Fitting a nanobody to an aromatic and acidic patch on a PIN domain

Exposed aromatic rings beside carboxylates pose a chemical problem: a binder must cover the rings without stranding the charges away from water. The target here, a PIN domain-containing protein from Bacteroidales, offered such a surface. Structures and binding effects were all computed, and none was measured experimentally.

Target sequence: MKNSYLLDTHILIWLLDDDDRLSKNIREDIDYFQHLYLVSVESLREIVILQSLNKLSFNRTLDDIVSGLQERMIDIIPTQTNHIRALKNLPVPKINGKTHEEPFDRLLIAQAIADKHILISSDAKFPFYKEYGLHLLVNEK

Starting nanobody: DVQLVESGGGLVQPGGSLRLSCAASESIFNLPVVAWYRQGPGEQRELVAVIRNDGRTYYADSVKGRFTISRDNAKNMVYLLMSNLRPEDTAVYYCNRGPRGPWGQGTQVTVSS

Modelled complex:
Amino acid sequence: MKNSYLLDTHILIWLLDDDDRLSKNIREDIDYFQHLYLVSVESLREIVILQSLNKLSFNRTLDDIVSGLQERMIDIIPTQTNHIRALKNLPVPKINGKTHEEPFDRLLIAQAIADKHILISSDAKFPFYKEYGLHLLVNEK
Amino acid sequence: DVQLVESGGGLVQPGGSLRLSCAASESIFNLPVVAWYRQGPGEQRELVAVIRNDGRTYYADSVKGRFTISRDNAKNMVYLLMSNLRPEDTAVYYCNRGPRGPWGQGTQVTVSS
């Protein structure tokens, strides 16, 4: 069965900026087209929103981001109603006594679960979603 | 695991053409990526061309416009058609499913005037 990998927003940023926080093996696999790699349109929306609020030091324009993804054969996938339904039904875990209330993160997780993608992330909160069906590739240096 | 075996190398004059073949031990229909790499004398192995199972291709800048990668799923073959060959194309050529091994024996291409 084919493996498709969904990048979280930080993985996308680190990929495009050649940032060392993206592990060498994952970068090599992406650069050498090892698997089907995907980015959610929601990650693009998150970047644009944070840039407009001056809360992100990532300086690429939307056109540059899209061109960079195209060069790497990374497909941009849309948000559909089944992803929103998955989000509605996604339990909210308590992590260190606090609920995880990150709306962009939870939508990406829901999309990965609904479409059966492996989510690539370094976020320490995402492993708590494995019991709800998330398949996770942890980005570690 | 699918084995990939390279063939079709040889000695050719500058400006000449060769077609390399990559024969798979099993159906390549389920392989999302097949790629050609090359390693010249004293050099690191480099990516040359990629073909995906959806038909999309990638070429290194050094070979764009001169090389064409193709696949024939019915024959379990991937090909690299090399045209307008230059001495710097001299290398052992490998086909593989990714950047890490195992690597086959490869096929030698030598471009010499």
């Amino acid at each position: 069965m084919k493996n498709s990998y969904l990048l979280d927003t930080h993985i996308l940023i680190w990929l495009l900026d050649d940032d060392d926080r993206l592990s060498k093996n994952i970068r090599e696999d992406i650069d050498y087209f090892q698997h089907l790699y995907l980015v959610s349109v929601e990650s693009l929306r998150e970047i644009v929103i944070l840039q407009s609020l001056n809360k992100l030091s990532f300086n690429r324009t939307l056109d540059d981001i899209v061109s960079g993804l195209q060069e790497r054969m990374i497909d941009i996938i849309p948000t559909q109603t089944n992803h929103i339904r998955a989000l509605k039904n996604l339990p909210v875990p308590k992590i260190n006594g606090k609920t995880h209330e990150e709306p962009f993160d939870r939508l990406l997780i829901a999309q990965a679960i609904a479409d059966k993608h492996i989510l690539i992330s370094s976020d320490a909160k995402f492993p708590f979603y494995k019991e709800y069906g998330l398949h996770l590739l942890v980005n570690e240096k | 695991d699918v084995q990939l075996v390279e063939s079709g190398g040889g000695l050719v004059q500058p400006g000449g053409s060769l077609r390399l073949s990559c024969a798979a031990s099993e159906s390549i229909f389920n392989l999302p990526v097949v790629a050609w790499y090359r390693q010249g004398p004293g050099e690191q192995r480099e990516l040359v061309a990629v073909i995906r199972n959806d038909g999309r291709t990638y070429y290194a800048d050094s070979v764009k416009g001169r090389f064409t990668i193709s696949r024939d799923n019915a024959k379990n073959m991937v090909y690299l058609l090399m045209s307008n060959l230059r001495p710097e194309d001299t290398a052992v050529y490998y086909c593989n499913r990714g950047p890490r091994g195992p690597w086959g024996q490869g096929t030698q291409v030598t471009v010499s005037s």

Numbering runs sequentially along each chain, not by an antibody scheme. At the start, binder Val33 (CDR1), Val50 and Tyr58 (CDR2) and framework Leu47 surrounded target Phe33, while Leu47 and framework Tyr37 met target Tyr32. CDR2 also reached target Met73 and Asp75, and CDR3 faced target Glu28, Asp29 and Gln34. Each candidate was compared with the baseline, the best design so far. Replacements always refer to the binder.

The first candidate was Arg56→Ser/Tyr58→Leu/Arg97→Leu/Pro99→Gly. In CDR2, Arg56 had touched target Met73 and formed a salt bridge with Asp75, and Tyr58 had rested on Phe33. In CDR3, Arg97 had grazed target Gln34, and Pro99 had covered Tyr32 and Gln34. This binder was predicted to bind about as strongly as the baseline, which stayed. The salt bridge vanished, but Leu58 reached target Phe33 and Met73, and Leu97 made a backbone hydrogen bond to Gln34. Gains and losses may have cancelled.

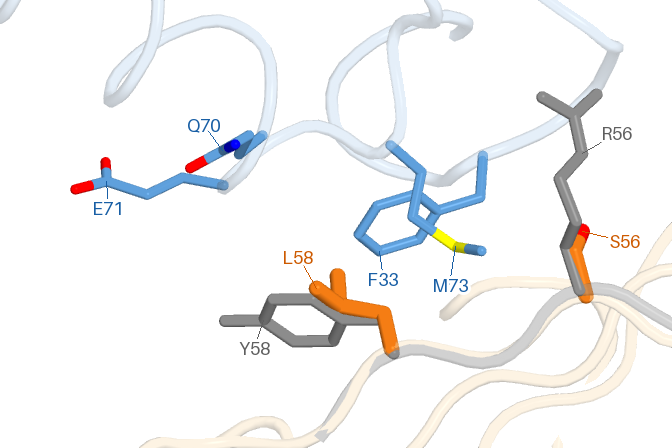
Tyr58→Leu and Arg56→Ser near target Phe33 and Met73, with old side chains gray, new ones orange and target residues blue. Here and below, any dashes link polar atoms that lie close in one sampled model; some don't hold up in repeat predictions, and the text doesn't count them.

Val33→Asn/Arg52→Tyr/Tyr58→Glu/Arg97→His changed both a valine and a tyrosine lying on target Phe33, CDR2's Arg52 on target Met73, and the light touch on Gln34. The predicted outcome was a large loss of binding. No reliable complex emerged. Polar groups may have made poor cover for the phenyl ring, though no single replacement could be blamed.

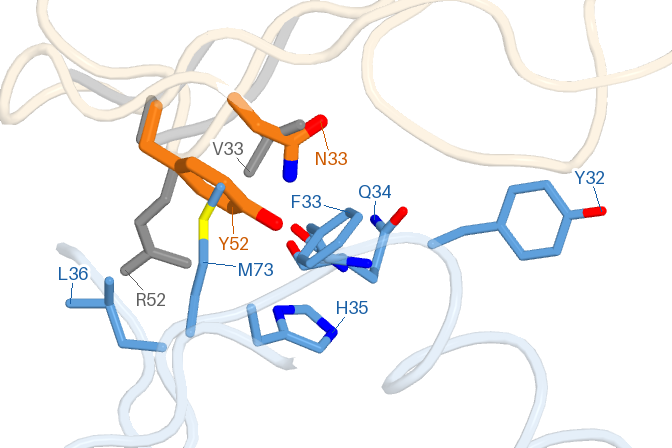
Arg52→Tyr and Val33→Asn overlaid near target Phe33 and Met73.

Arg52→His/Arg56→Tyr/Tyr58→Phe/Arg100→His altered the CDR2 contacts with target Met73, Asp75 and Phe33, and the salt bridges from CDR3's Arg100 to target Glu28 and Asp29. It appeared to impair predicted binding severely. The model found no dependable placement. Histidine is mostly neutral, so removing three arginines plausibly left the target's acids without partners.

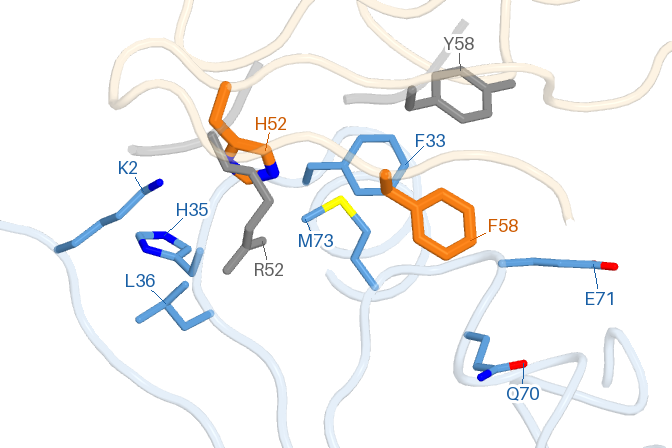
Arg52→His and Tyr58→Phe near target Phe33 and Met73.

Under Val33→Leu/Thr57→Leu, which enlarged the valine against target Phe33 and a CDR2 threonine brushing Met73, computed affinity moved downward. The bound arrangement was uncertain, so crowding of the ring by leucine remained only a guess.

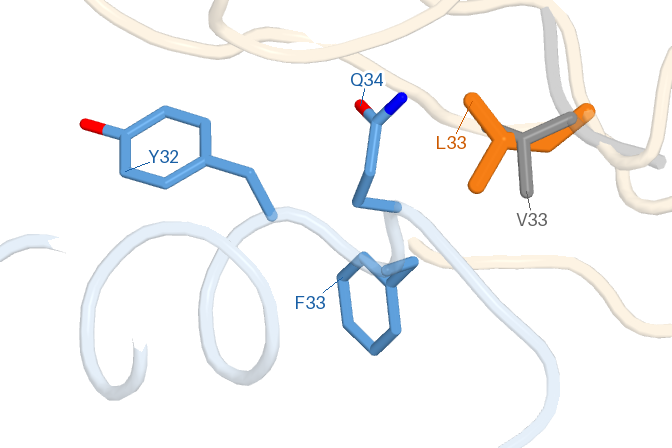
Val33→Leu overlaid near target Tyr32, Phe33 and Gln34.

Arg52→Thr/Arg56→Lys/Tyr58→Ile/Pro99→Gly again changed the CDR2 residues on target Met73, Asp75 and Phe33, along with the proline on Tyr32 and Gln34. Binding was examined, and the predicted result was a loss relative to the baseline. No clear docking was obtained. Gly99 had been tolerated in the first candidate, which cast some suspicion on the CDR2 replacements.

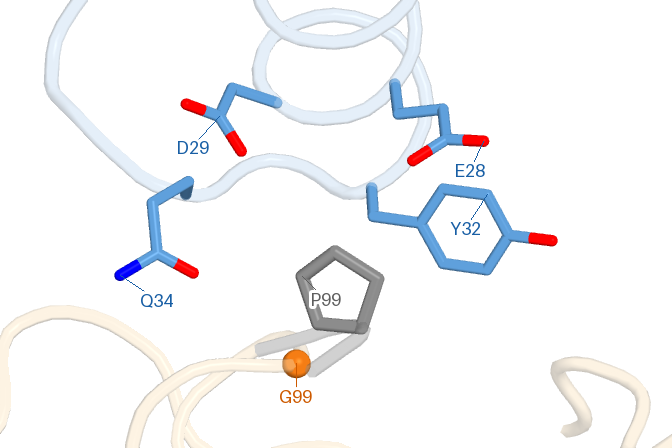
Pro99→Gly overlaid near target Tyr32 and Gln34.

Pro99→Ile changed only the residue lying on target Tyr32 and Gln34. The short version: likely worse binding. There was no trustworthy complex to inspect. Proline restricts its backbone, and this loop may have benefited from that restraint.

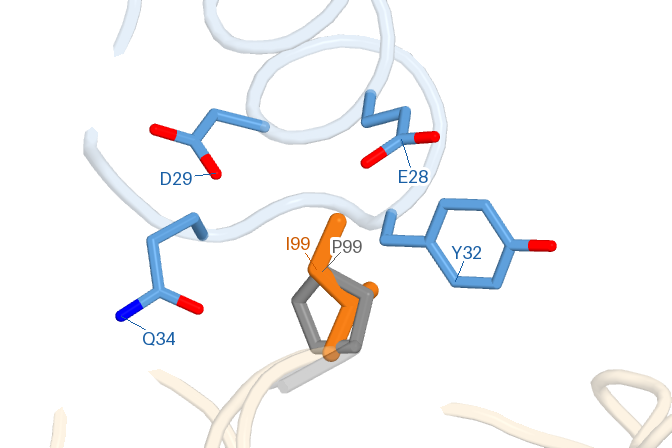
Pro99→Ile overlaid near target Glu28, Tyr32 and Gln34.

Gly98→Gln/Pro99→Thr replaced the same proline and a neighboring glycine that scarcely reached target Gln34. This binder was expected to bind about as strongly as the baseline and was not kept. Gln98 leaned on target Gln34, while Thr99 preserved the proline's contacts and hydrogen-bonded to Gln34. Binder Tyr37, however, left target Tyr32. New hydrogen bonds often gain little because they replace bonds to water.

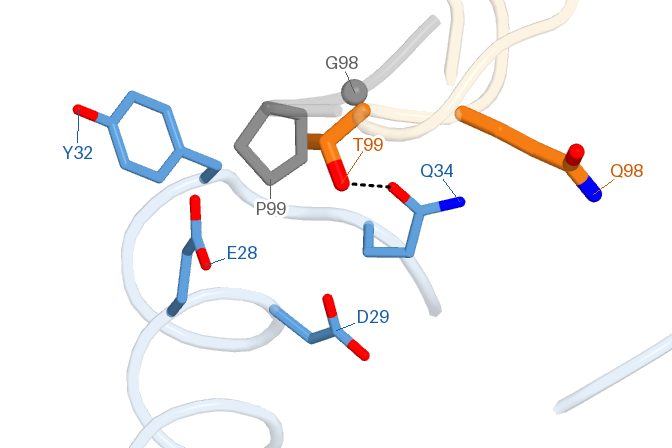
Pro99→Thr and Gly98→Gln near target Tyr32 and Gln34.

Gly98→Asp put a short acidic side chain at that faint contact with target Gln34. The predicted outcome was a large gain in binding, and this became the baseline. The nanobody shifted: Asp98 lay against target Gln34, Arg97 made a backbone hydrogen bond to it, and Val50 and Tyr58 reached Met73. Binder Tyr37 and Leu47 left target Tyr32, and Tyr58 left Phe33. Aspartate may have favored a better loop shape, since the contacts alone did not explain so large a gain.

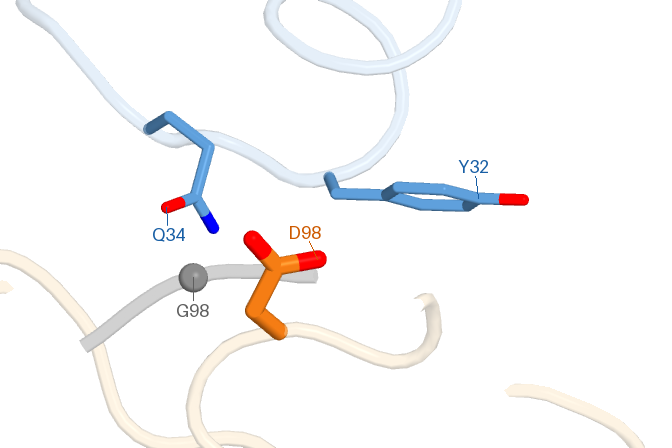
Gly98→Asp near target Tyr32 and Gln34.

Asn53→Arg/Arg56→Lys/Pro99→Asn/Arg100→Lys came next. Asn53 in CDR2 had no steady contact, Arg56 paired with target Asp75, Pro99 touched Tyr32, and Arg100 lay along Glu28 and Tyr32 while pairing with Asp29. The set appeared to impair predicted binding greatly. No convincing complex formed. Lysine keeps the charge but lacks arginine's flat, multiply hydrogen-bonding tip, one possible cause among several.

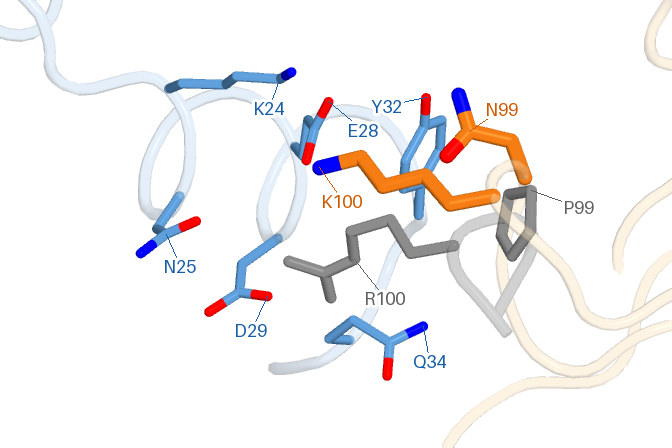
Arg100→Lys and Pro99→Asn overlaid near target Glu28, Asp29 and Tyr32.

Under Arg56→Asp, which reversed the charge paired with target Asp75, modelled affinity moved downward. Asp56 now sat close to that carboxylate. Binder Arg52 took over the salt bridge and hydrogen-bonded to the backbone of target Met73, but this apparently did not offset the repulsion.

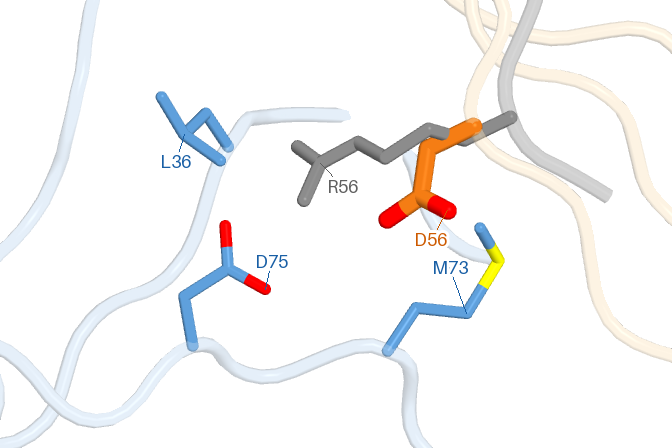
Arg56→Asp near target Leu36, Met73 and Asp75.

Arg52→Tyr/Asn53→Tyr/Arg97→Gln/Pro99→Gln replaced the arginine on target Leu36 and Met73, its noncontacting neighbor, and the CDR3 residues meeting target Gln34 and Tyr32. The computed result for binding was a heavy loss relative to the baseline. Its placement was unresolved. Every candidate lacking Arg52 had fared poorly, suggesting a role for it, although it was never replaced alone.

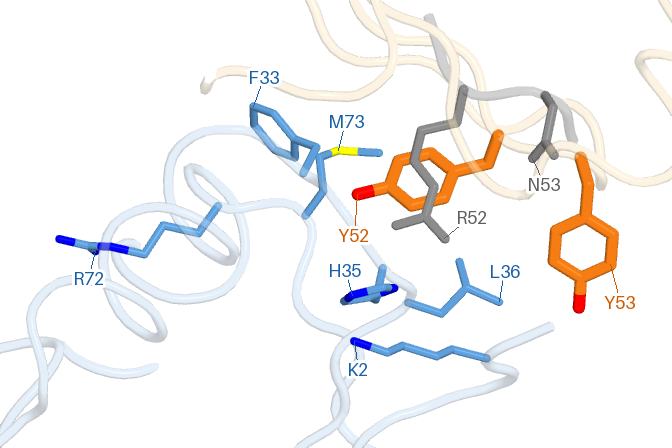
Arg52→Tyr and Asn53→Tyr near target Leu36 and Met73.

Asp98→Gln lengthened and neutralized the side chain against target Gln34. The short version: likely much worse binding. No credible complex remained. Gln98 had also touched target Gln34 in an earlier candidate without a net gain, so aspartate's charge or shorter shape probably mattered more than contact alone.

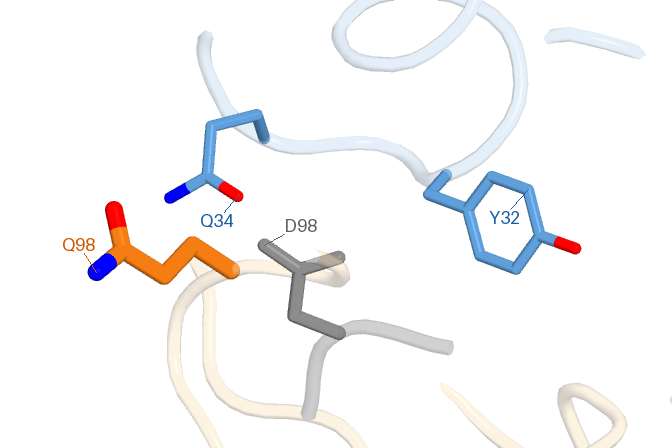
Asp98→Gln near target Tyr32 and Gln34.

Thr57→Lys/Tyr58→Lys/Asp98→Gly/Pro99→Ala changed the threonine grazing target Met73, the tyrosine now on Glu71 and Met73, and the residues on Gln34 and Tyr32. This binder was predicted to bind more weakly than the baseline. It shifted, with Lys58 touching target Phe33 and hydrogen-bonding to the Glu71 backbone, and Ala99 making a backbone hydrogen bond to Gln34. Gly98 made little contact, and Arg97 lost its hydrogen bond. Giving up Asp98 was a likely cost.

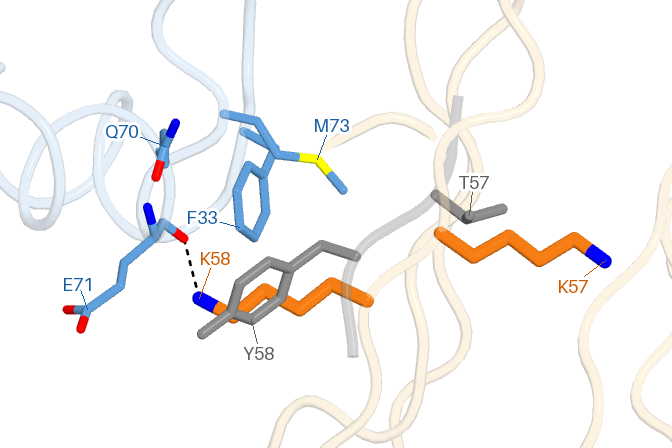
Tyr58→Lys and Thr57→Lys near target Phe33, Glu71 and Met73.

Thr57→Ile/Tyr58→Lys revisited just the two CDR2 positions beside target Met73 and Glu71. The predicted outcome was a gain in binding, and both replacements entered the baseline. Ile57 still only brushed target Met73, whereas Lys58 spanned Phe33, Glu71 and Met73. Lysine's hydrocarbon stem could suit the nonpolar residues and its charge the nearby acid, though the two replacements were not separated.

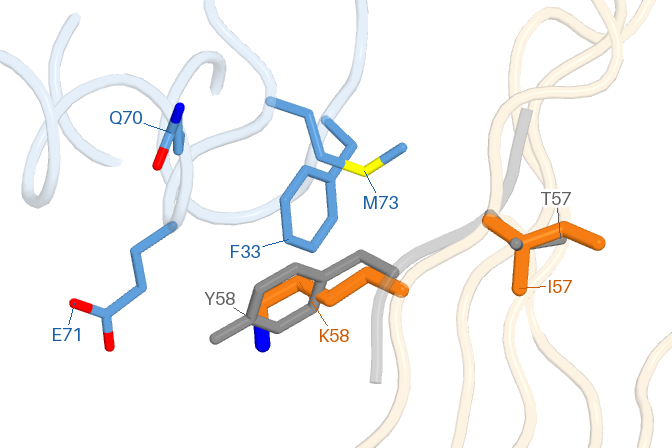
Tyr58→Lys and Thr57→Ile near target Phe33, Glu71 and Met73.

Pro99→Ile was tried again on this baseline, where the proline touched target Tyr32. It appeared to impair predicted binding. Ile99 covered target Tyr32 and Gln34 and made a backbone hydrogen bond to the latter, something helped in principle by having an amide hydrogen, which proline lacks. However, Arg52 lost hydrogen bonds to the backbones of target Phe33 and His35, and Lys58 traded packing on Glu71 for a hydrogen bond to its backbone. A local gain may have been paid for in CDR2.

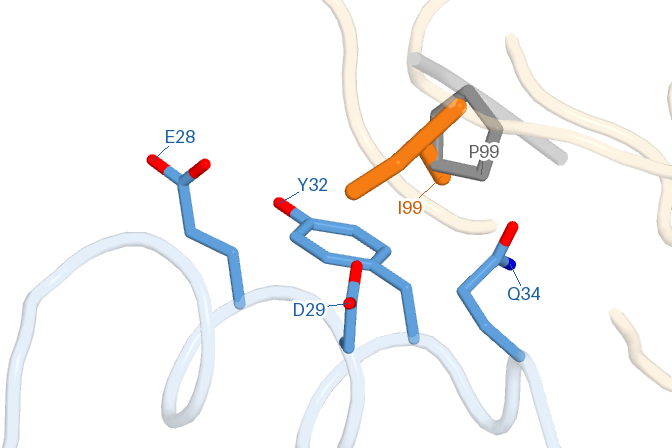
Pro99→Ile near target Glu28, Tyr32 and Gln34.

Pro32→Leu/Val33→Ala/Arg97→Tyr/Pro99→Ile combined CDR1 and CDR3 changes. Binder Pro32 had grazed target Gln34, Val33 had rested on Phe33, Arg97 had hydrogen-bonded to Gln34, and Pro99 had touched Tyr32. Under these replacements, predicted affinity moved upward, and all were kept. Leu32 reached target His35 and Leu36, while Ala33 and Tyr97 made only slight contact. Ile99 spanned target Glu28, Tyr32 and Gln34 with its backbone hydrogen bond, and binder Tyr37 and Leu47 returned to target Tyr32. Arg52 again lost its two backbone partners but found the backbone of target Met73. Because Ile99 alone had lost twice, the accompanying replacements presumably accommodated it or outweighed its cost.

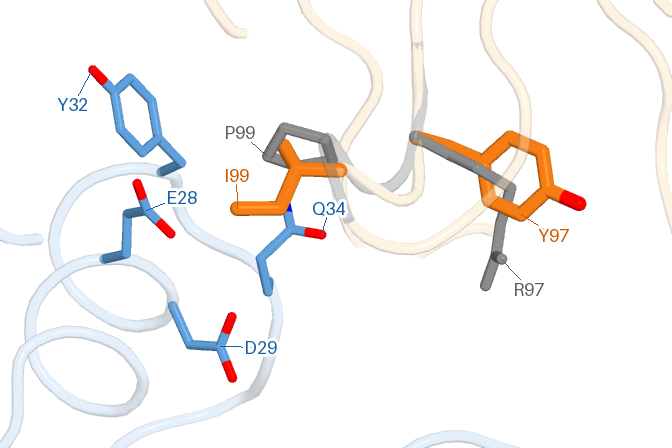
Pro99→Ile and Arg97→Tyr near target Glu28, Tyr32 and Gln34.

That candidate was the best overall, predicted to bind far better than the start, with a confidently modelled interface. It carried Pro32→Leu/Val33→Ala/Thr57→Ile/Tyr58→Lys/Arg97→Tyr/Gly98→Asp/Pro99→Ile.

Final nanobody: DVQLVESGGGLVQPGGSLRLSCAASESIFNLLAVAWYRQGPGEQRELVAVIRNDGRIKYADSVKGRFTISRDNAKNMVYLLMSNLRPEDTAVYYCNYDIRGPWGQGTQVTVSS

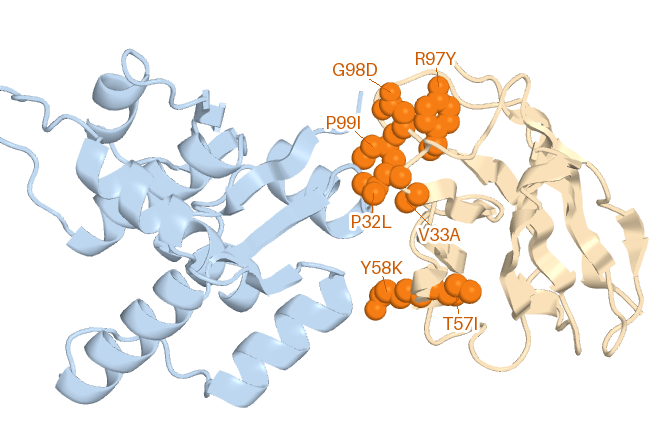
The final complex, with the target pale blue, the binder pale orange and side chains that differ from the start as orange spheres.

The predictions favored nonpolar cover for target Tyr32 and Phe33, supplied by binder Tyr37, Leu47, Val50, Ile99 and the stem of Lys58, with Leu32 extending onto target His35 and Leu36. Around that core they favored arginines: Arg100 for target Glu28, Asp29 and the Asn25 backbone, Arg56 for Asp75, and Arg52 for Met73. The clearest single preference was aspartate at binder position 98, although it was not among the main contacts of the final interface.

They disfavored glutamine or glycine in place of that aspartate, an acid facing target Asp75, and sets of replacements that removed Arg52 or Arg100. Isoleucine at binder position 99 was favored only together with changes at binder positions 32, 33 and 97, so those four are best treated as a set.